# Reading a minibinder interface on NapF

The target is NapF, a ferredoxin-type protein from Gammaproteobacteria.

Target sequence, possibly one domain of the protein: MAVSISRAQFLRGDVRGERAPVRPPWALPEALFTDRCSRCGDCIDACPEHLLAARGGGYPAVDFDGAACTFCGQCVGACRDSALLREGTARPWTLHAYITERCLARDTTVCTTCAEYCEAQAISFVPRVGTVAQPMLDRECCTGCGACYAACPVRAITMR

Starting binder, 63 residues in three helices: SMYDRLYREIERILRERAREGLSYEELREVAKREFRRNGLSPREEPYFMVYAMFLARRILRQQ

Here is the predicted structure of the unmutated complex.
């Protein structure tokens, strides 16, 4: 079902409404998370990378500006509300990185910084005739850690 | 828990192997081997490797 939007709606950022916070890794689905979380801030204090901050309503959220998740699990260990739960083979979240057209390599500038910071080895640079090597992201390997987002000199990467 | 045990064990192993002179990439292979020995789902490997290689980098920087 297609949604028609005006130019004014687009300029106000109403398209898609992608202002939803990213919850800490292993968070319950949003409705359950906000129901169980006491907003105590213990997970924020426990994160050694300072990835987490209090956001709307006092609930913890991820801030990828300058930090990445190492999946250490200290946030889960600090949560006494069971709003963050690590269950066997459960994935921490569904986040992936996406490399946009802002990437320097797409405009013929040599850059491999995102791959250098990708510990999961999900990003590779592939030679292309007539230009510099182009980034390729393997979604099966991507953890959504945000290291590439923080490292990109032109903010060409989005986390969603 | 099994995750807590693996995460404590891998740090000890990486420190030991780094003291023996293993490089960053050699430590990566060590971490892969230790993950496989624990029988965890392959879907979890990328997350574990992010943590393990974060530790490896920190350990090597401290030497």
């Amino acid at each position: 079902m297609a949604v028609s939007i005006s130019r004014a709606q687009f300029l106000r950022g109403d398209v898609r409404g992608e202002r939803a916070p990213v919850r800490p890794p292993w968070a319950l689905p949003e409705a359950l998370f906000t129901d169980r979380c006491s907003r105590c801030g213990d997970c924020i204090d426990a994160c050694p990378e300072h990835l987490l901050a209090a956001r709307g309503g006092g609930y913890p959220a991820v801030d990828f500006d300058g930090a990445a998740c190492t999946f250490c699990g200290q946030c889960v260990g600090a949560c006494r509300d069971s709003a963050l739960l690590r269950e066997g083979t459960a994935r921490p979240w569904t986040l992936h990185a996406y490399i946009t057209e802002r990437c320097l390599a797409r405009d013929t500038t040599v850059c491999t910084t995102c791959a250098e910071y990708c510990e999961a080895q999900a990003i590779s640079f592939v030679p292309r005739v007539g230009t510099v090597a182009q980034p390729m992201l393997d979604r099966e390997c991507c953890t959504g850690c945000g290291a590439c987002y923080a490292a990109c000199p032109v903010r060409a990467i989005t986390m969603r | 828990s099994m995750y807590d045990r693996l995460y404590r064990e891998i740090e000890r192993i990486l420190r030991e192997r780094a003291r023996e002179g293993l490089s960053y990439e050699e430590l990566r292979e060590v971490a892969k081997r230790e993950f496989r020995r624990n029988g965890l789902s392959p879907r979890e490997e990328p997350y574990f490797m992010v943590y393990a290689m974060f530790l490896a980098r920190r350990i090597l920087r401290q030497q």

The site spans NapF's Thr70–Cys72 stretch, its Arg86–Pro92 loop and the area around Glu119, Gln121 and Thr143. All structures are computed, and every statement about binding is a prediction from a modelled interface rather than a measurement.

Each variant carries swaps in the binder and is compared with the parent, the best design so far.

## Around NapF's Thr70 and Arg86

Does Y7T/R43L/F54Y help or hurt binding?

Prediction: Neither. Binder Thr7 loses tyrosine's hydrogen bonds to NapF's Arg86 and Phe71 backbone. However, binder Tyr54 hydrogen-bonds to target Glu49, Asp4 forms a salt bridge with Arg86, and Leu43 removes a positive charge near target Arg91. Gains and losses may cancel, and the parent stays.

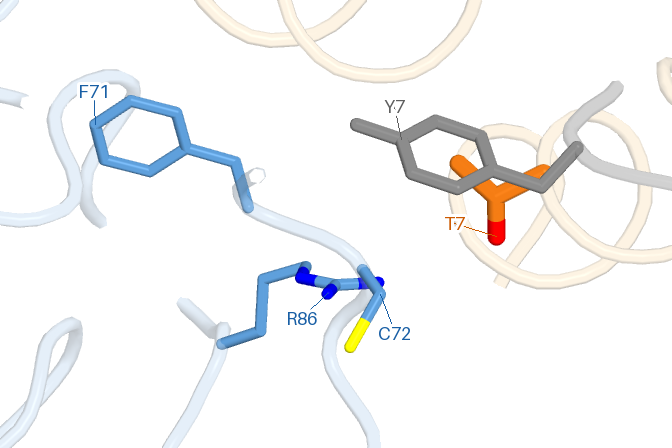
Y7T beside NapF's Phe71, Cys72 and Arg86, with the old side chain gray, the new one orange and target residues blue. Here and below, any dashes link polar atoms that lie close in one sampled model; the text counts only contacts that most of the models share.

True or false: R43A/F54N makes a weaker binder.

Prediction: False, it becomes stronger. Binder Ala43 no longer sets a like charge beside NapF's Arg91, while Asn54 keeps the packing on target Thr70 but leaves Glu49. Less repulsion may help, though Leu43 also removed that charge without a net gain, so neither swap earns sole credit. This variant becomes the parent.

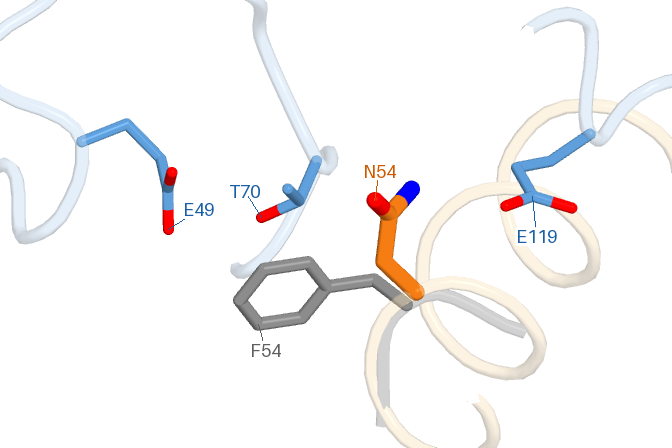
F54N with NapF's Glu49, Thr70 and Glu119.

Could Y7Q/Y24K/E44L weaken the interaction?

Prediction: Unlikely; it should stay similar. Binder Gln7 preserves tyrosine's hydrogen bonds but not its packing on NapF's Cys72. Lys24 trades a hydrogen bond to target Glu119 for a salt bridge, and Leu44 settles against target Thr89 and Arg91. The parent is unchanged.

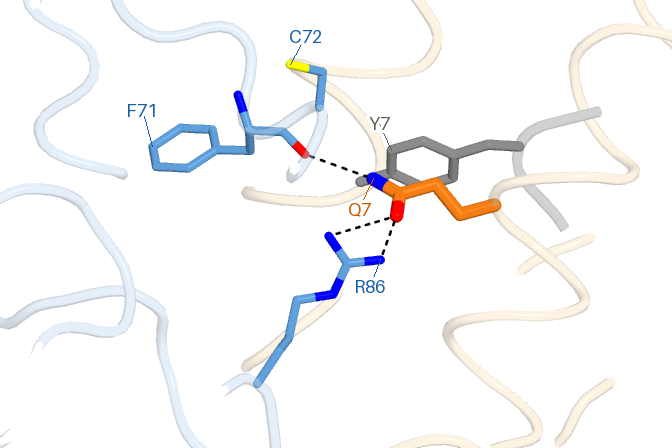
Y7Q with NapF's Phe71, Cys72 and Arg86.

## Between NapF's Glu119 and Thr89

Is R28Q/E44D likely to make the binder stickier?

Prediction: No, likely less sticky. Binder Arg28 hydrogen-bonds to the backbone of NapF's Glu119 and rests on Gln121, whereas the shorter Gln28 only grazes Gln121. Binder Asp44, like the glutamate before it, hardly engages the target, so lost reach at position 28 is a plausible cause.

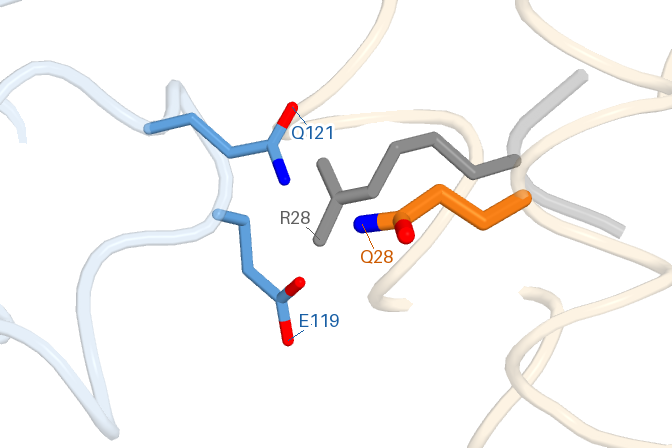
R28Q with NapF's Glu119 and Gln121.

Does R28K/E44N bind more tightly or more loosely than the parent?

Prediction: More loosely. Binder Lys28 keeps the charge but only brushes NapF's Glu119 and Gln121, suggesting that arginine's length and hydrogen-bonding shape matter. Asn44 gains a hydrogen bond to the target's Thr89 backbone, but binder Tyr7 lets go of Phe71 and Cys72.

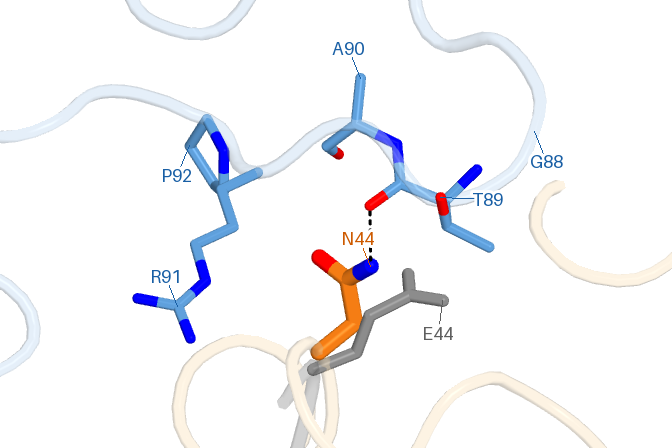
E44N beside NapF's loop from Gly88 to Pro92.

Is M53K/R57H bad news for binding?

Prediction: Yes, it is bad news. Binder Lys53 gains a salt bridge to NapF's Glu119, but His57 loses the one arginine made. Binder Tyr24 and Arg28 also lose their hydrogen bonds to Glu119, so the new charge pair seems a poor exchange for the surrounding network.

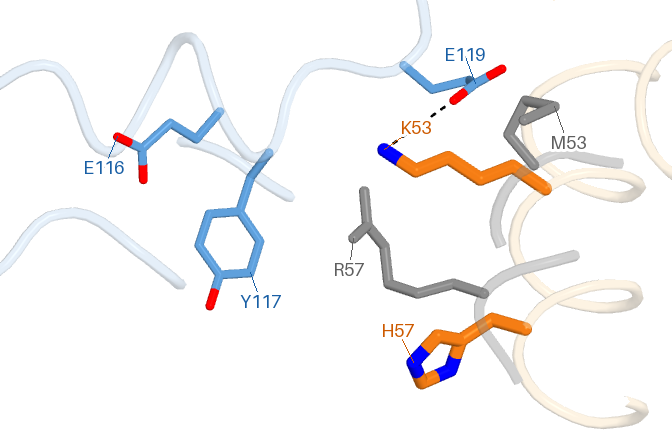
M53K/R57H with NapF's Glu116, Tyr117 and Glu119.

Does Y7Q/E16R/E44L help or hurt binding?

Prediction: Neither. Binder Leu44 again lies against NapF's Thr89 and Arg91, while Gln7 holds only the Phe71 backbone. Binder position 16 makes no lasting contact with either charge. The parent stays.

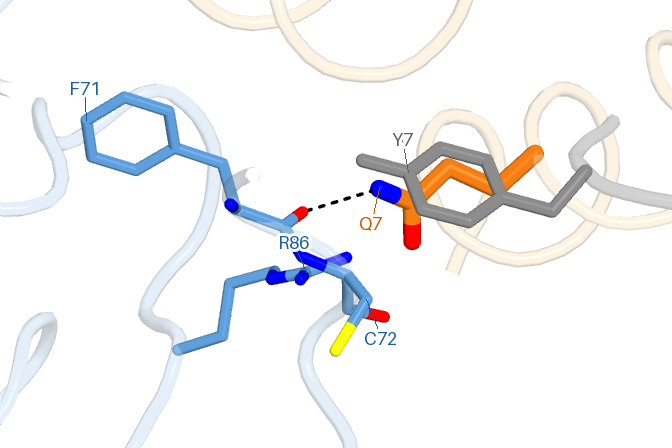
Y7Q near NapF's Phe71, Cys72 and Arg86.

## The third helix and its neighbours

True or false: Y24F/V50A/Y51R makes a weaker binder.

Prediction: True, much weaker. In the parent, binder Val50 nestles among NapF's Thr70, Phe71, Ala120 and Thr143, Tyr51 covers Cys72, and Tyr24 hydrogen-bonds to Glu119. The swaps shrink a central side chain, add a charge and remove a hydroxyl. Any could contribute, since the variant has no reliable bound pose.

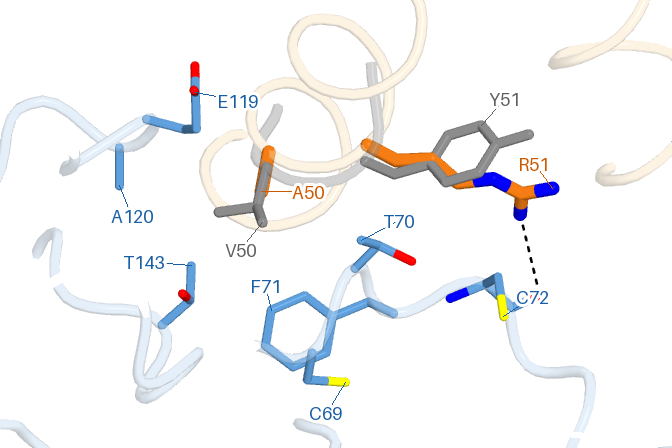
V50A/Y51R with NapF's Cys69 to Cys72, Glu119, Ala120 and Thr143.

Could K32A/P46Y weaken the interaction?

Prediction: Yes, probably severely. Binder Lys32 only skims NapF's Gln121, while Pro46 sits against Cys141. A bulky tyrosine may crowd that spot or disturb the start of the third helix, but the modelled complex is too uncertain to tell.

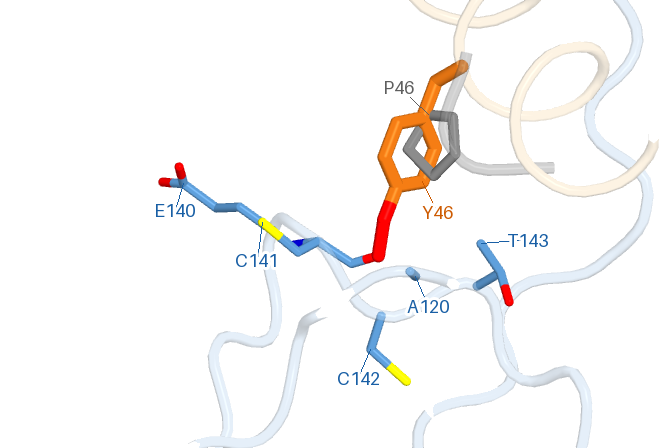
P46Y with NapF's Ala120 and Glu140 to Thr143.

Is R28E/Y47F likely to make the binder stickier?

Prediction: No, likely less sticky. Binder Phe47 retains tyrosine's packing on NapF's Phe71, Arg91, Pro92 and Thr143. Glu28 hydrogen-bonds to target Gln121, but loses the Glu119 backbone and brings negative charge near that acidic residue. Position 28 is the likelier cause, though it is not changed alone.

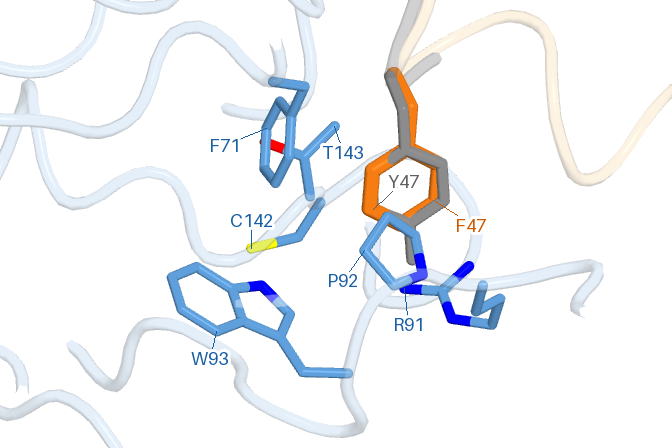
Y47F with NapF's Phe71, Arg91, Pro92, Trp93, Cys142 and Thr143.

Does E44K/M53K bind more tightly or more loosely than the parent?

Prediction: Far more loosely. Binder Lys44 touches NapF's Ala90, and Lys53 hydrogen-bonds to the Glu119 backbone. As with the earlier Lys53, binder Tyr24 and Arg28 lose their bonds to Glu119. Lysine may disrupt that network, while a positive charge at 44 may suit the arginine-bearing target loop poorly.

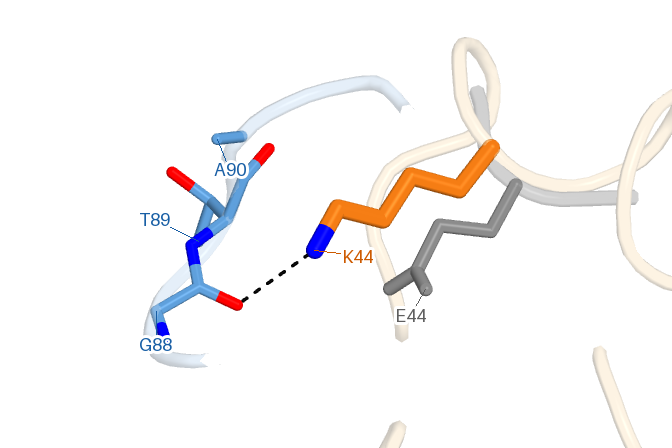
E44K with NapF's Gly88, Thr89 and Ala90.

Is Y24F/M49P/M53Y bad news for binding?

Prediction: Yes, very bad news, and no dependable pose emerges. Binder Phe24 lacks the hydroxyl that bonded to NapF's Glu119, and Tyr53 puts a rigid ring where methionine lay against it. Binder Met49 hardly contacts the target, but proline there could distort the third helix.

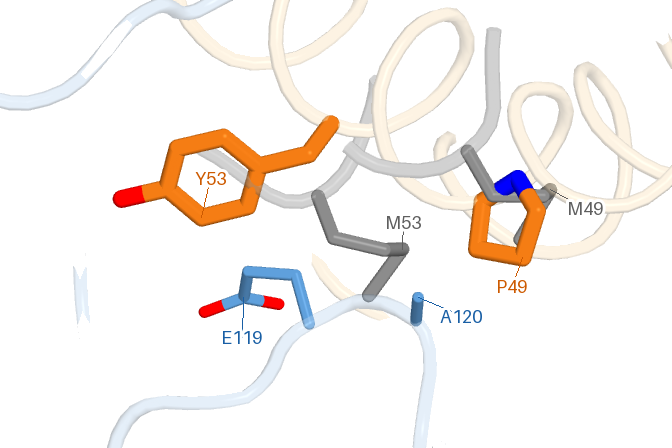
M53Y/M49P with NapF's Glu119 and Ala120.

## The first helix and NapF's Arg86 loop

Does Y3H/M53Q help or hurt binding?

Prediction: It hurts. Binder His3 still lies on NapF's Arg86 but loses tyrosine's hydrogen bond to the Gly88 backbone, and binder Tyr7 loses its hold on Phe71, Cys72 and Arg86. Gln53 adds hydrogen bonds to target Glu119, apparently too little to offset a loosened first helix.

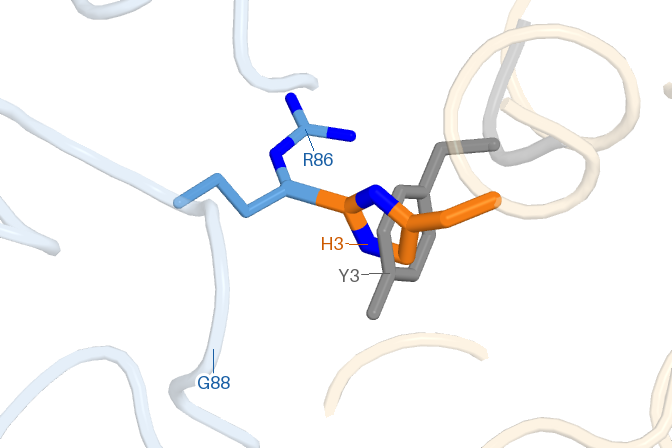
Y3H with NapF's Arg86 and Gly88.

True or false: Y7Q/L40V/E44L makes a weaker binder.

Prediction: False, it becomes stronger. Binder Gln7 bonds to NapF's Arg86 and Phe71 backbone, and Leu44 packs on Thr89 and Arg91. Binder Tyr3 now reaches target Trp26 and the Ala90 backbone, while Asp4 pairs with Arg86.

Y7Q/E44L brought no net gain alongside Y24K or E16R. Binder Val40 has no steady target contact, so any role it plays is presumably indirect, perhaps in shaping its loop. This variant becomes the parent.

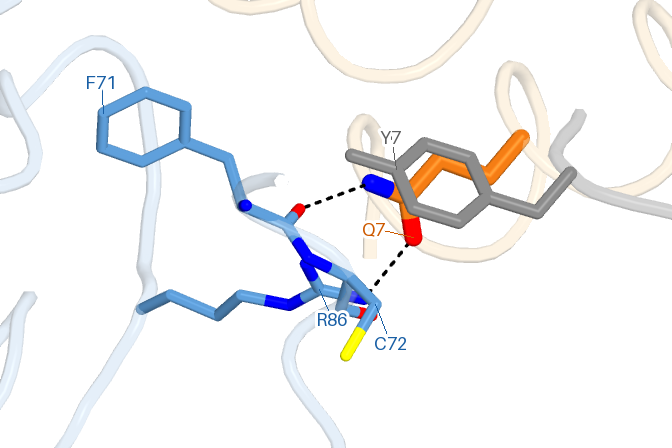
Y7Q alongside NapF's Phe71, Cys72 and Arg86.

Could S1Q/Y3W weaken the interaction?

Prediction: Unlikely; it should stay similar. Binder Trp3 extends the packing to NapF's Pro92 but gives up the bond to the Ala90 backbone, while Gln1 gains one to the Arg86 backbone. The exchange looks even, and the parent stays.

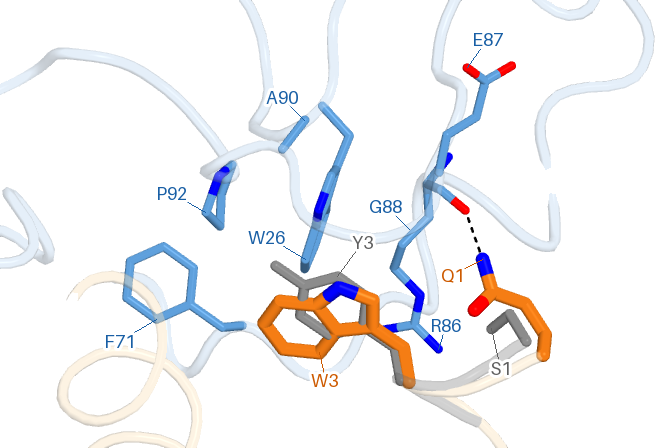
Y3W/S1Q with NapF's Trp26, Phe71, Arg86, Glu87, Gly88, Ala90 and Pro92.

## Around NapF's Phe71 and Thr143

Is A43V/Y47T/Y51Q likely to make the binder stickier?

Prediction: No, likely far less sticky. Binder Ala43 is peripheral, but Tyr47 spans NapF's Phe71, Arg91, Pro92 and Thr143, and Tyr51 rests on Cys72. Smaller polar residues probably cannot replace those rings, although no trustworthy pose shows what happens.

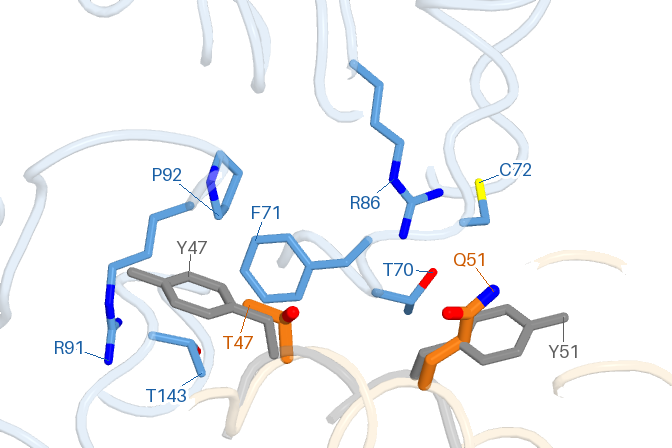
Y47T/Y51Q with NapF's Thr70 to Cys72, Arg86, Arg91, Pro92 and Thr143.

Does K32Q/V50W/R57Y bind more tightly or more loosely than the parent?

Prediction: Far more loosely, with no convincing pose. Tryptophan may be too large for the space binder Val50 fills between NapF's Phe71 and Thr143. Tyr57 cannot replace arginine's salt bridge to target Glu119, while Gln32 alters only a glancing contact.

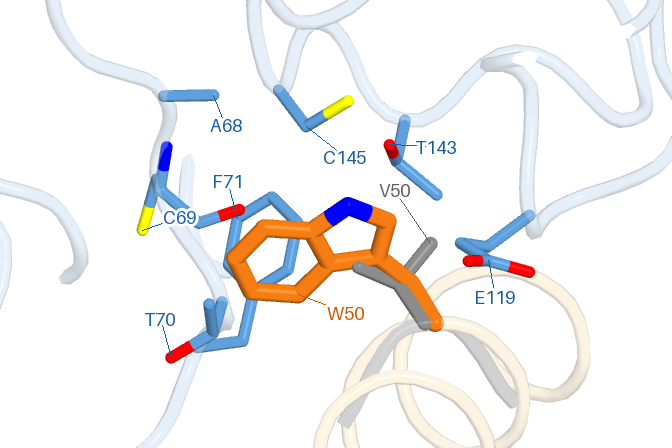
V50W laid onto the parent's pose, with NapF's Ala68 to Phe71, Glu119, Thr143 and Cys145.

Is D4S/Y47V bad news for binding?

Prediction: Yes, very bad news. Binder Ser4 lacks the charge that paired with NapF's Arg86, and Val47 is probably too small to span Phe71 and Pro92. The pose is unreliable, but both variants lacking a ring at 47 fare very poorly.

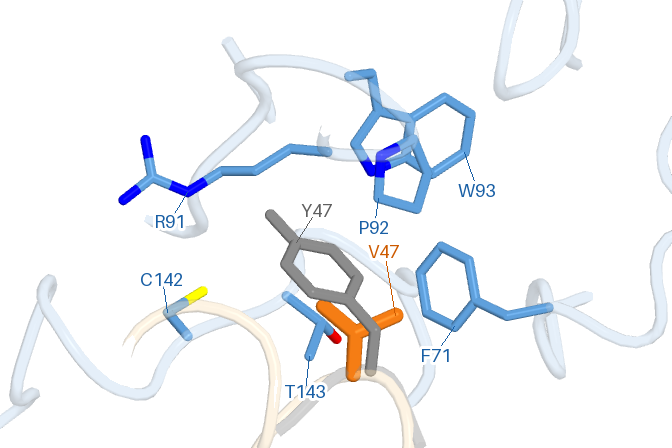
Y47V laid onto the parent's pose, with NapF's Phe71, Arg91, Pro92, Trp93, Cys142 and Thr143.

## What NapF wants from a binder

The best design carries Y7Q/L40V/R43A/E44L/F54N. It is predicted to bind far better than the starting binder, with a confidently modelled interface.

Final sequence: SMYDRLQREIERILRERAREGLSYEELREVAKREFRRNGVSPALEPYFMVYAMNLARRILRQQ

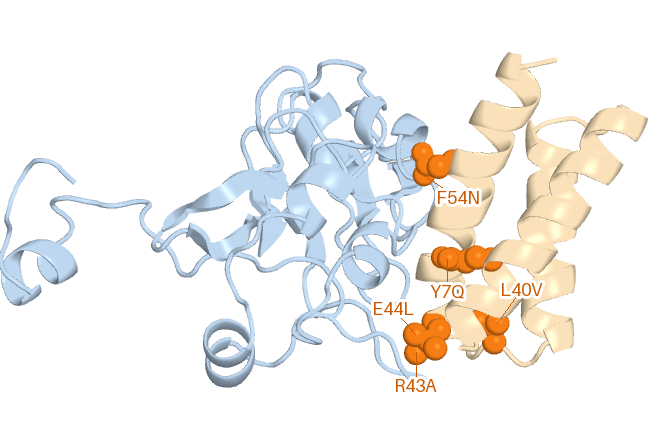
The final complex, with NapF pale blue, the binder pale orange and side chains that differ from the start as orange spheres.

Because swaps come in groups, lessons about single positions are inferences. The predictions favor a third helix with an aromatic ring at binder position 47 against NapF's Phe71 and Pro92, a compact valine at 50, tyrosine at 51 over Cys72 and proline at 46 against Cys141.

Around NapF's Glu119, they favor binder Arg28 and Arg57, flexible Met53, and a hydrogen-bond donor or positive charge at 24. Along the Arg86 loop, they favor a large aromatic at binder position 3, Asp4, hydrogen-bonding glutamine or tyrosine at 7, and leucine at 44. Ala43 and Asn54 are favored as a pair, and Val40 in company with Gln7 and Leu44.

The predictions argue against losing the ring at 47, shrinking or enlarging Val50, replacing Arg28, placing lysine at 44 or 53, and putting proline inside the third helix.